# Interface changes in a minibinder against a Nocardia DUF397 protein

The binder covers a helical surface and adjoining loop of a DUF397 domain-containing protein from Nocardia. Threonines, leucines, a histidine and a cysteine line the main target helix, and the loop adds serine, histidine and prolines.

Target sequence: MATTARRQGPDSGWFTSSFSNNGNQCVEVRITDEQVYVRDSKFQATPETPHPTIAVPTTLWTTFLHCLLLGSPHPTVSAHVTPDGSATLRHAGTTLEFTAEEWTAFVAGVRENEFAVVG

Starting design, 67 residues: SEGEEDDEDERMIRVLRRLIKKALKELEGTPEEKRFAKAKKKAKTAKELRKVLDKAFEAVEKYRAAQ

In silico complex, binder last:
């Protein structure tokens, strides 16, 4: 079963889970050689309120994904999931809140290796 | 070197060992369980433990897919 993450448009470098039903309400991820960035597509940034973005070193990100898939907390990248499935993601003083639909789609993409760091 | 690097490595080592233990529990009764338990015991750095975890989790994914 092969799935491919959904690009958020040309030149952005941001993508979302292929399991997302709404491209405007997603966990958005951007992967570089040294950092993985996470943001909330539903946030409306302005010059006064830039887009809140969690930045995680790639080694921490890879371990965090293992934590999600093995049901274990990561010591510095926290994901608190409520009973309804919504989640709060926090790292280095930045907090992002995701709905149950957004988080469920993200985790499904994680299970399909859509957000794994290559190389 | 500063003590903060040593403290972070020690904390990450504990996390990596816990993750490997969870992966080994899913591999209970397989040949891979014994192989990765031996590798976990030999590994002393976070880098070594990450390599063990990556390989153990690959095995977990294969066994999950076969279920």
């Amino acid at each position: 079963m092969a799935t491919t993450a959904r690009r958020q448009g040309p030149d952005s470098g941001w993508f979302t889970s292929s399991f997302s039903n709404n491209g405007n309400q997603c966990v958005e991820v951007r992967i570089t050689d040294e950092q993985v960035y996470v943001r909330d597509s539903k946030f409306q940034a302005t010059p006064e309120t830039p887009h809140p973005t969690i930045a995680v070193p790639t080694t921490l990100w890879t371990t965090f994904l293992h934590c999600l898939l093995l049901g274990s907390p990561h010591p510095t990248v926290s994901a608190h999931v409520t009973p309804d499935g919504s989640a709060t993601l926090r790292h280095a003083g930045t907090t992002l809140e995701f709905t149950a639909e957004e988080w469920t789609a993200f985790v499904a993409g994680v299970r399909e290796n859509e957000f794994a760091v290559v190389g | 070197s500063e003590g903060e690097e040593d403290d972070e490595d020690e904390r990450m080592i504990r996390v990596l060992r816990r993750l490997i233990k969870k992966a080994l529990k899913e591999l209970e009764g397989t040949p891979e369980e014994k192989r990765f338990a031996k590798a976990k015991k030999k590994a002393k750095t976070a880098k070594e433990l990450r390599k063990v975890l990556d390989k153990a989790f690959e095995a977990v994914e294969k066994y999950r897919a076969a279920q």

All structures and outcomes here are computed predictions of the interface, and none comes from an experiment. Each round applies changes to the incumbent, the best design so far, and only a variant that ranks higher replaces it. Changed positions always belong to the binder. The starting design cannot be placed reliably on the target.

## Binder helices 1 and 3

Round 1 changes R to A at position 11 and D to N at position 54, and the variant ranks higher. A defined complex appears, in which N54 on helix 3 grazes target T62 and H66, while A11 on helix 1 makes no lasting contact. Removing a charge at either site may ease the approach to this largely uncharged surface, but their effects cannot be separated. Both changes are kept.

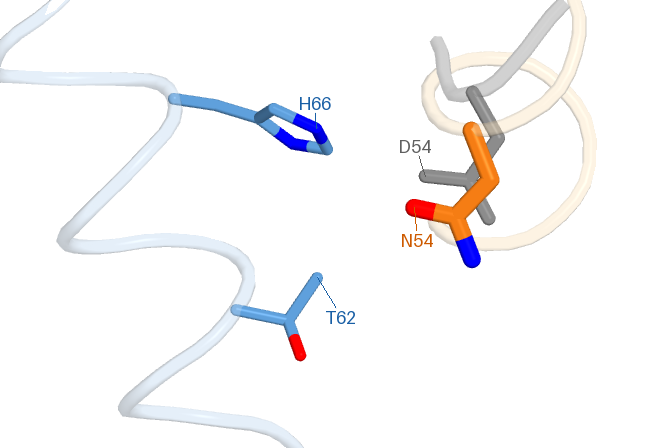
D to N at position 54 beside target T62 and H66, with the old side chain gray, the new one orange and target residues blue. Each close-up shows one of several predicted models, with close polar atoms joined by dashes; the text follows the consensus of the predictions, so the two can differ.

Round 2, with E to L at position 5 and V to E at position 15, ranks far lower. Within helix 1, E5 has no stable target contact, whereas V15 rests against target P75. The variant loses its defined placement, plausibly because a carboxylate is a poor partner for the nonpolar proline ring, although position 5 may contribute.

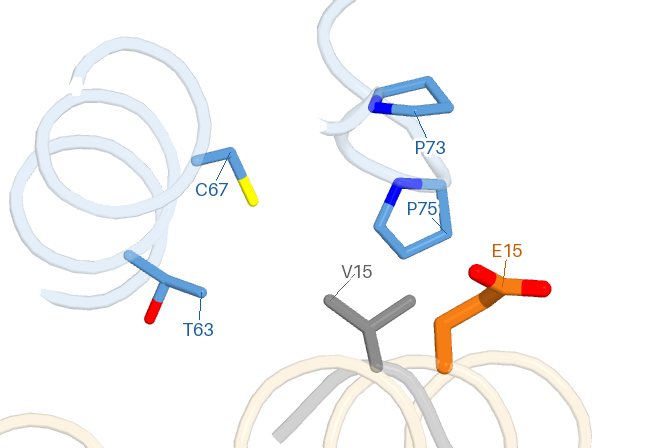
V to E at position 15, with target T63, C67, P73 and P75.

Round 3 combines K to R at position 21, R to L at position 50 and N to D at position 54, and ranks lower. In the incumbent, K21 has no regular target partner, R50 skims target T59 and T63, and N54 skims T62 and H66. No reliable complex remains. Restoring the acid at position 54 may undo part of the earlier gain, but that change is not isolated.

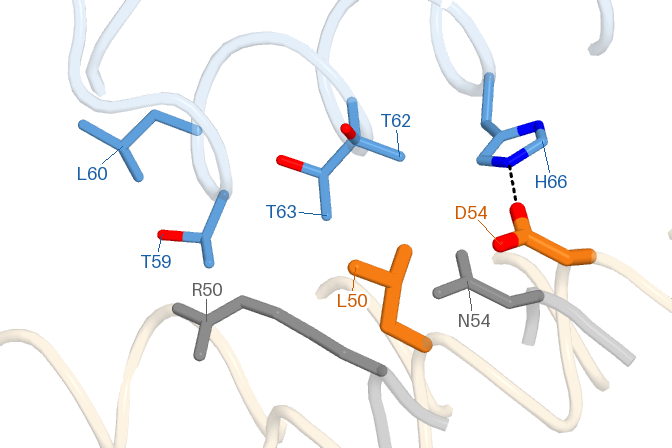
R to L at position 50 and N to D at position 54, with target T59, T62, T63 and H66.

In round 4, A to L at position 23 ranks higher. This helix 1 alanine only just reaches target L70, whereas leucine packs against it. The longer side chain probably fills a gap and shields both leucines from water. L23 joins A11 and N54 in the incumbent.

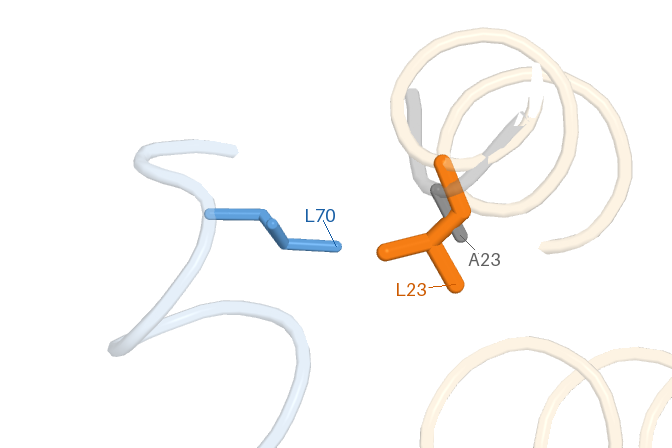
A to L at position 23, with target L70.

## The threonine patch and peripheral sites

Round 5 changes R to N at position 50 and ranks far lower. Binder R50, on helix 3, lies against target T59 in the incumbent, and with asparagine the placement becomes uncertain. Arginine's hydrocarbon stem may cover the threonine methyl group in a way that a short polar amide cannot.

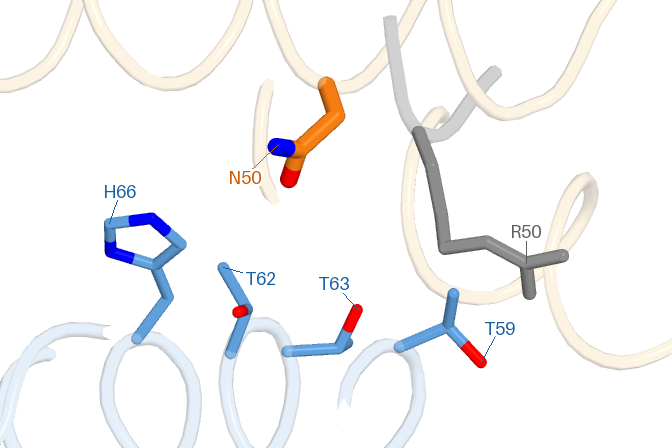
R to N at position 50, with target T59, T62, T63 and H66.

Changing A to G at position 43 and K to R at position 51 leaves the rank about level in round 6. Position 43 lies in a loop and position 51 on helix 3, and neither engages the target steadily before or after, which probably explains the tolerance. The incumbent stays.

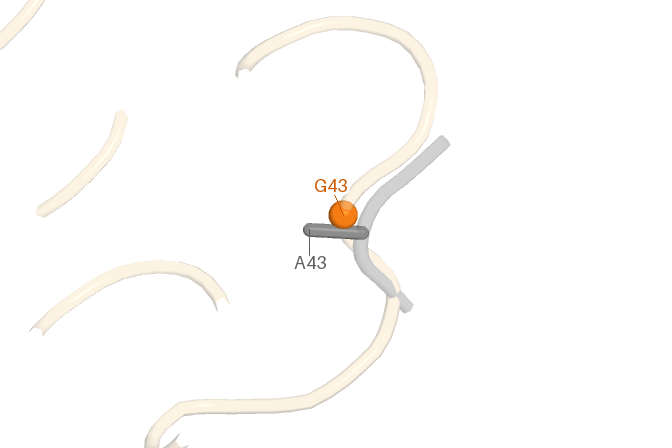
A to G at position 43, with no target residue near enough to draw.

Round 7 changes A to R at position 11, M to L at position 12 and R to Q at position 50. It ranks far lower. Beforehand, binder A11 brushes target P75, M12 rests on target H74 and P75, and R50 meets target T59. Afterwards there is no dependable placement. Contacts with both loop and helix may be disturbed, so no single change can be blamed.

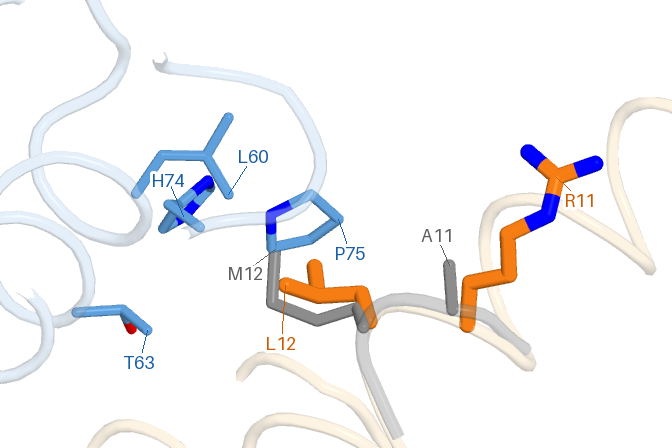
M to L at position 12 and A to R at position 11, with target L60, T63, H74 and P75.

With R to K at position 50, round 8 ranks lower. Lysine keeps the positive charge but trades arginine's packing against target T59 for a hydrogen bond to that residue's backbone. This suggests that side-chain shape and surface coverage matter more here than charge alone.

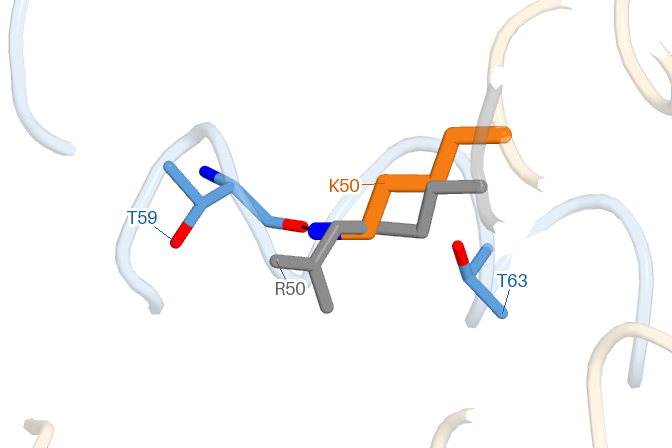
R to K at position 50, with target T59 and T63.

## The face of the target helix

Round 9, F to L at position 57, ranks far lower. The phenylalanine on helix 3 spans target H66, L69 and L70, and the leucine variant has no settled placement. Hydrophobicity alone seems insufficient, perhaps because it takes a broad, flat ring to reach across the histidine and leucines.

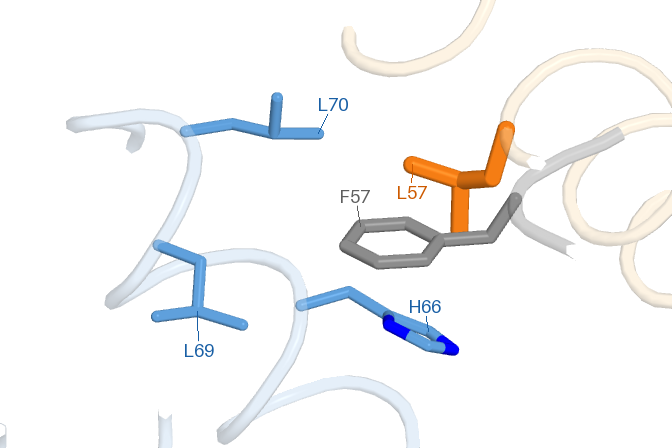
F to L at position 57, with target H66, L69 and L70.

Round 10 brings M to W at position 12, L to K at position 53 and R to M at position 64, and the result ranks lower. In the incumbent, M12 contacts target H74 and P75, while on helix 3, L53 packs against target H66 and R64 grazes L70. The variant's placement is uncertain. Tryptophan could crowd the loop, or lysine could bury a charge beside H66, but neither is tested alone.

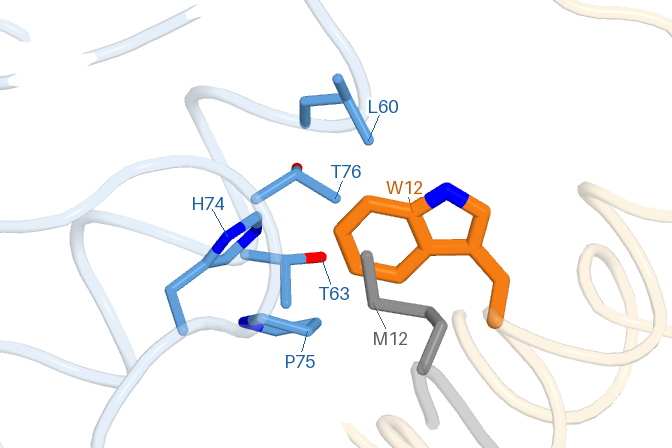
M to W at position 12, with target L60, T63, H74 and P75.

Round 11 changes L to H at position 16, F to Y at position 36 and R to L at position 50, and ranks far higher. On helix 1, L16 only brushes target T63, whereas H16 packs against it and forms a hydrogen bond. Position 36, on helix 2, stays outside the interface. L50 replaces arginine's packing against target T59 with light contact across T59, T62 and T63.

Elsewhere, binder A11 settles onto target P75 and M12 gains target L60 and T63, while binder F57 loses its packing against L70. Histidine is a plausible contributor, since its polar ring can suit both the hydroxyl and the methyl of threonine, and leucine may stand in for arginine's nonpolar stem. The gain belongs to the combination, however, and all three changes carry forward.

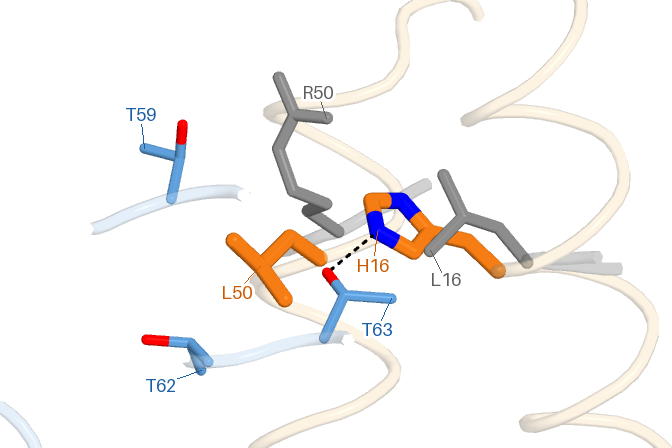
R to L at position 50 and L to H at position 16, with target T59, T62 and T63.

## The target loop and the interface rim

In round 12, V to L at position 15 ranks far lower. Valine packs against target P75, and leucine extends this to T63, C67 and H74. Binder R64 also ceases to lie near the similarly charged target R111. These shifts look favorable and do not explain the outcome, though the larger side chain may fit awkwardly between helix and loop.

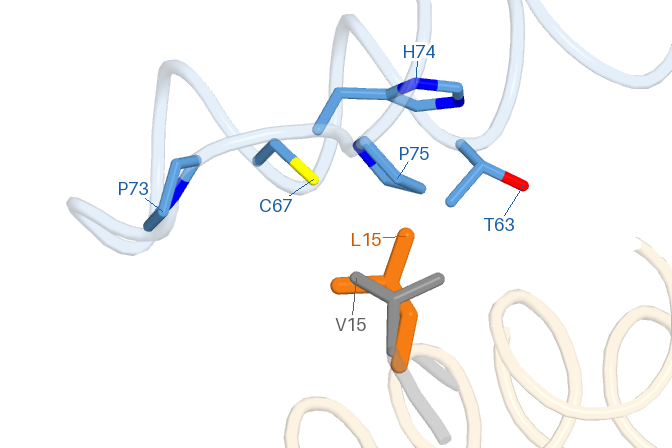
V to L at position 15, with target T63, C67, H74 and P75.

The rank is essentially unchanged by K to M at position 47 in round 13. Lysine at this helix 3 site has no persistent contact, whereas methionine packs against target T59, as binder L50 now also does. Extra coverage of this edge apparently adds little, and the change is not kept.

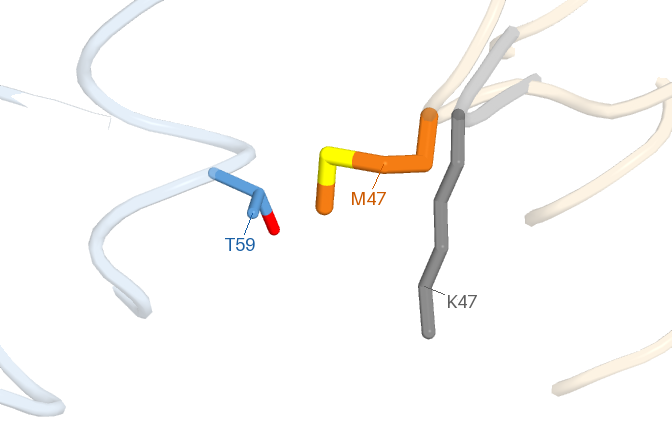
K to M at position 47, with target T59.

Round 14 pairs L to V at position 19 with E to R at position 26 and ranks far lower. On the incumbent's helix 1, L19 sits against target C67 and L70, and E26 just reaches L70. The variant yields no reliable complex. Valine may be too short to fill the nonpolar site, though the charge reversal could also matter.

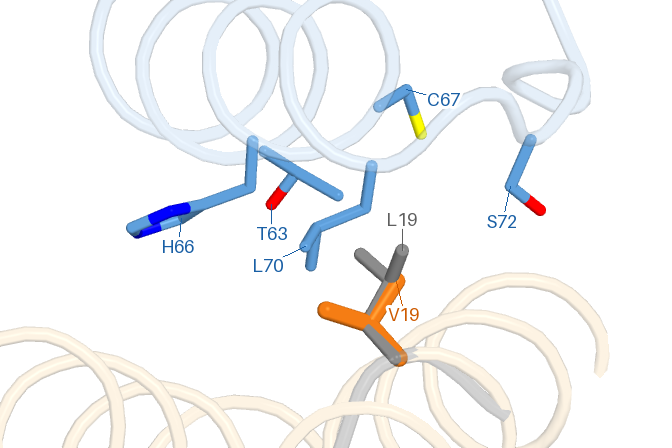
L to V at position 19, overlaid on the earlier design's pose, with target T63, H66, C67, L70 and S72.

Round 15 changes R to M at position 18, L to S at position 50 and F to T at position 57, and the design ranks far lower. Binder R18, on helix 1, hydrogen bonds to target S72 and the P73 backbone, whereas methionine merely rests against S72. Serine gives up leucine's light contact with the target threonines, and T57 keeps target H66 but loses L69.

Binder N54 also loses its hydrogen bond to target H66. Meanwhile, binder K22 packs against target L70 and hydrogen bonds to its backbone and to S72, and binder R64 no longer lies near target R111. These gains apparently cannot offset the losses across both binder helices.

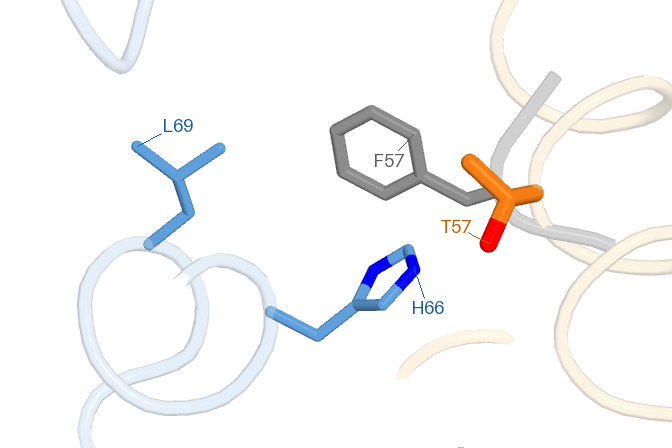
F to T at position 57, with target H66 and L69.

Round 16, K to R at position 38, ranks about even with the incumbent and is not adopted. Neither side chain at this helix 2 site engages the target, and the charge is conserved, so the interface probably feels little difference.

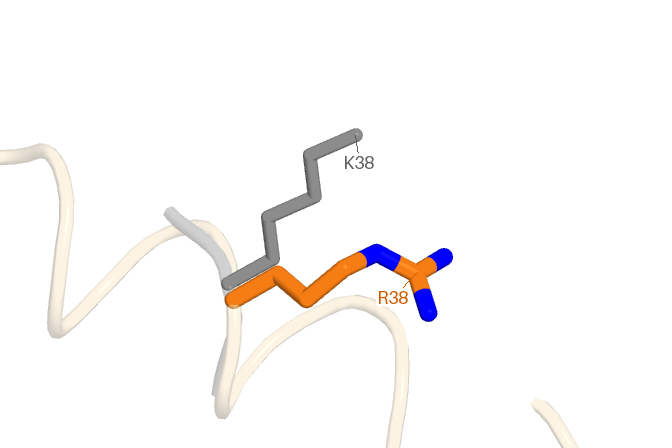
K to R at position 38, with no target residue near enough to draw.

Round 17 changes V to L at position 15 and H to F at position 16, and ranks far lower. The incumbent has V15 against target P75 and H16 hydrogen bonded to target T63, while the variant cannot be placed with confidence. Phenylalanine lacks the ring nitrogens for that bond, but leucine at position 15 already ranks far lower alone, so the cost of F16 is unknown.

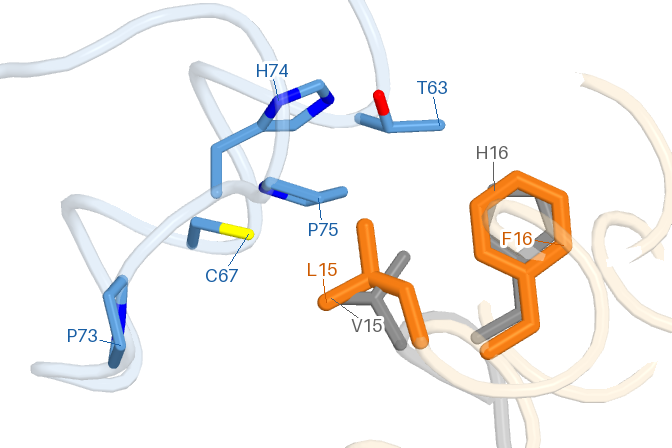
V to L at position 15 and H to F at position 16, with target T63, C67, H74 and P75.

## The whole interface

The best design comes from round 11. It ranks far higher than the start and has a confidently predicted interface. It carries R to A at position 11, L to H at position 16, A to L at position 23, F to Y at position 36, R to L at position 50 and D to N at position 54.

Final sequence: SEGEEDDEDEAMIRVHRRLIKKLLKELEGTPEEKRYAKAKKKAKTAKELLKVLNKAFEAVEKYRAAQ

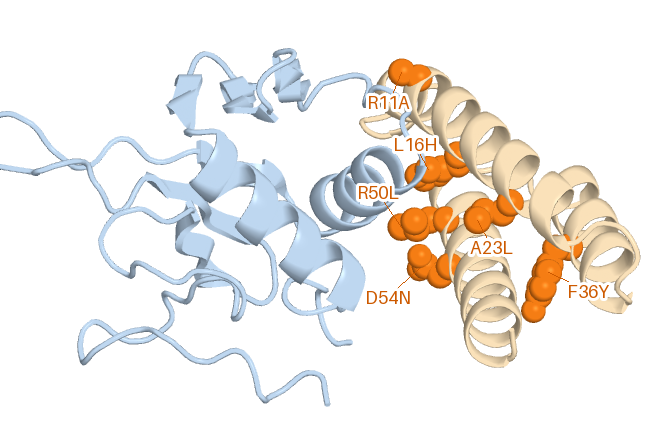
The final complex, with the target pale blue, the binder pale orange and side chains that differ from the start as orange spheres.

The predictions favor closely sized nonpolar side chains interspersed with hydrogen bonding groups. On binder helix 1, small A11 and V15 meet target P75, and flexible M12 bridges target L60, T63, H74 and P75. Binder L19 covers target C67 and L70, and position 23 does better with leucine than alanine against L70. The polar contacts run from binder H16 to target T63, and from binder R18 to target S72 and the P73 backbone.

On helix 3, the predictions favor aromatic F57 over target H66 and L69, with binder L53 packing against H66 and neutral N54 hydrogen bonding to it. Position 50 accommodates arginine or, in the final combination, leucine. Binder R64 remains near target R111, a possible repulsion whose cost is never isolated.

Single changes argue against enlarging V15 to leucine, replacing the F57 ring with leucine, or putting asparagine or lysine at position 50. Combined changes argue more tentatively against charges at positions 15, 53 and 54, shortening L19, or replacing M12 or R18. The changes tried at positions 38, 43, 47 and 51 make little difference, and added contacts alone do not ensure stronger predicted binding.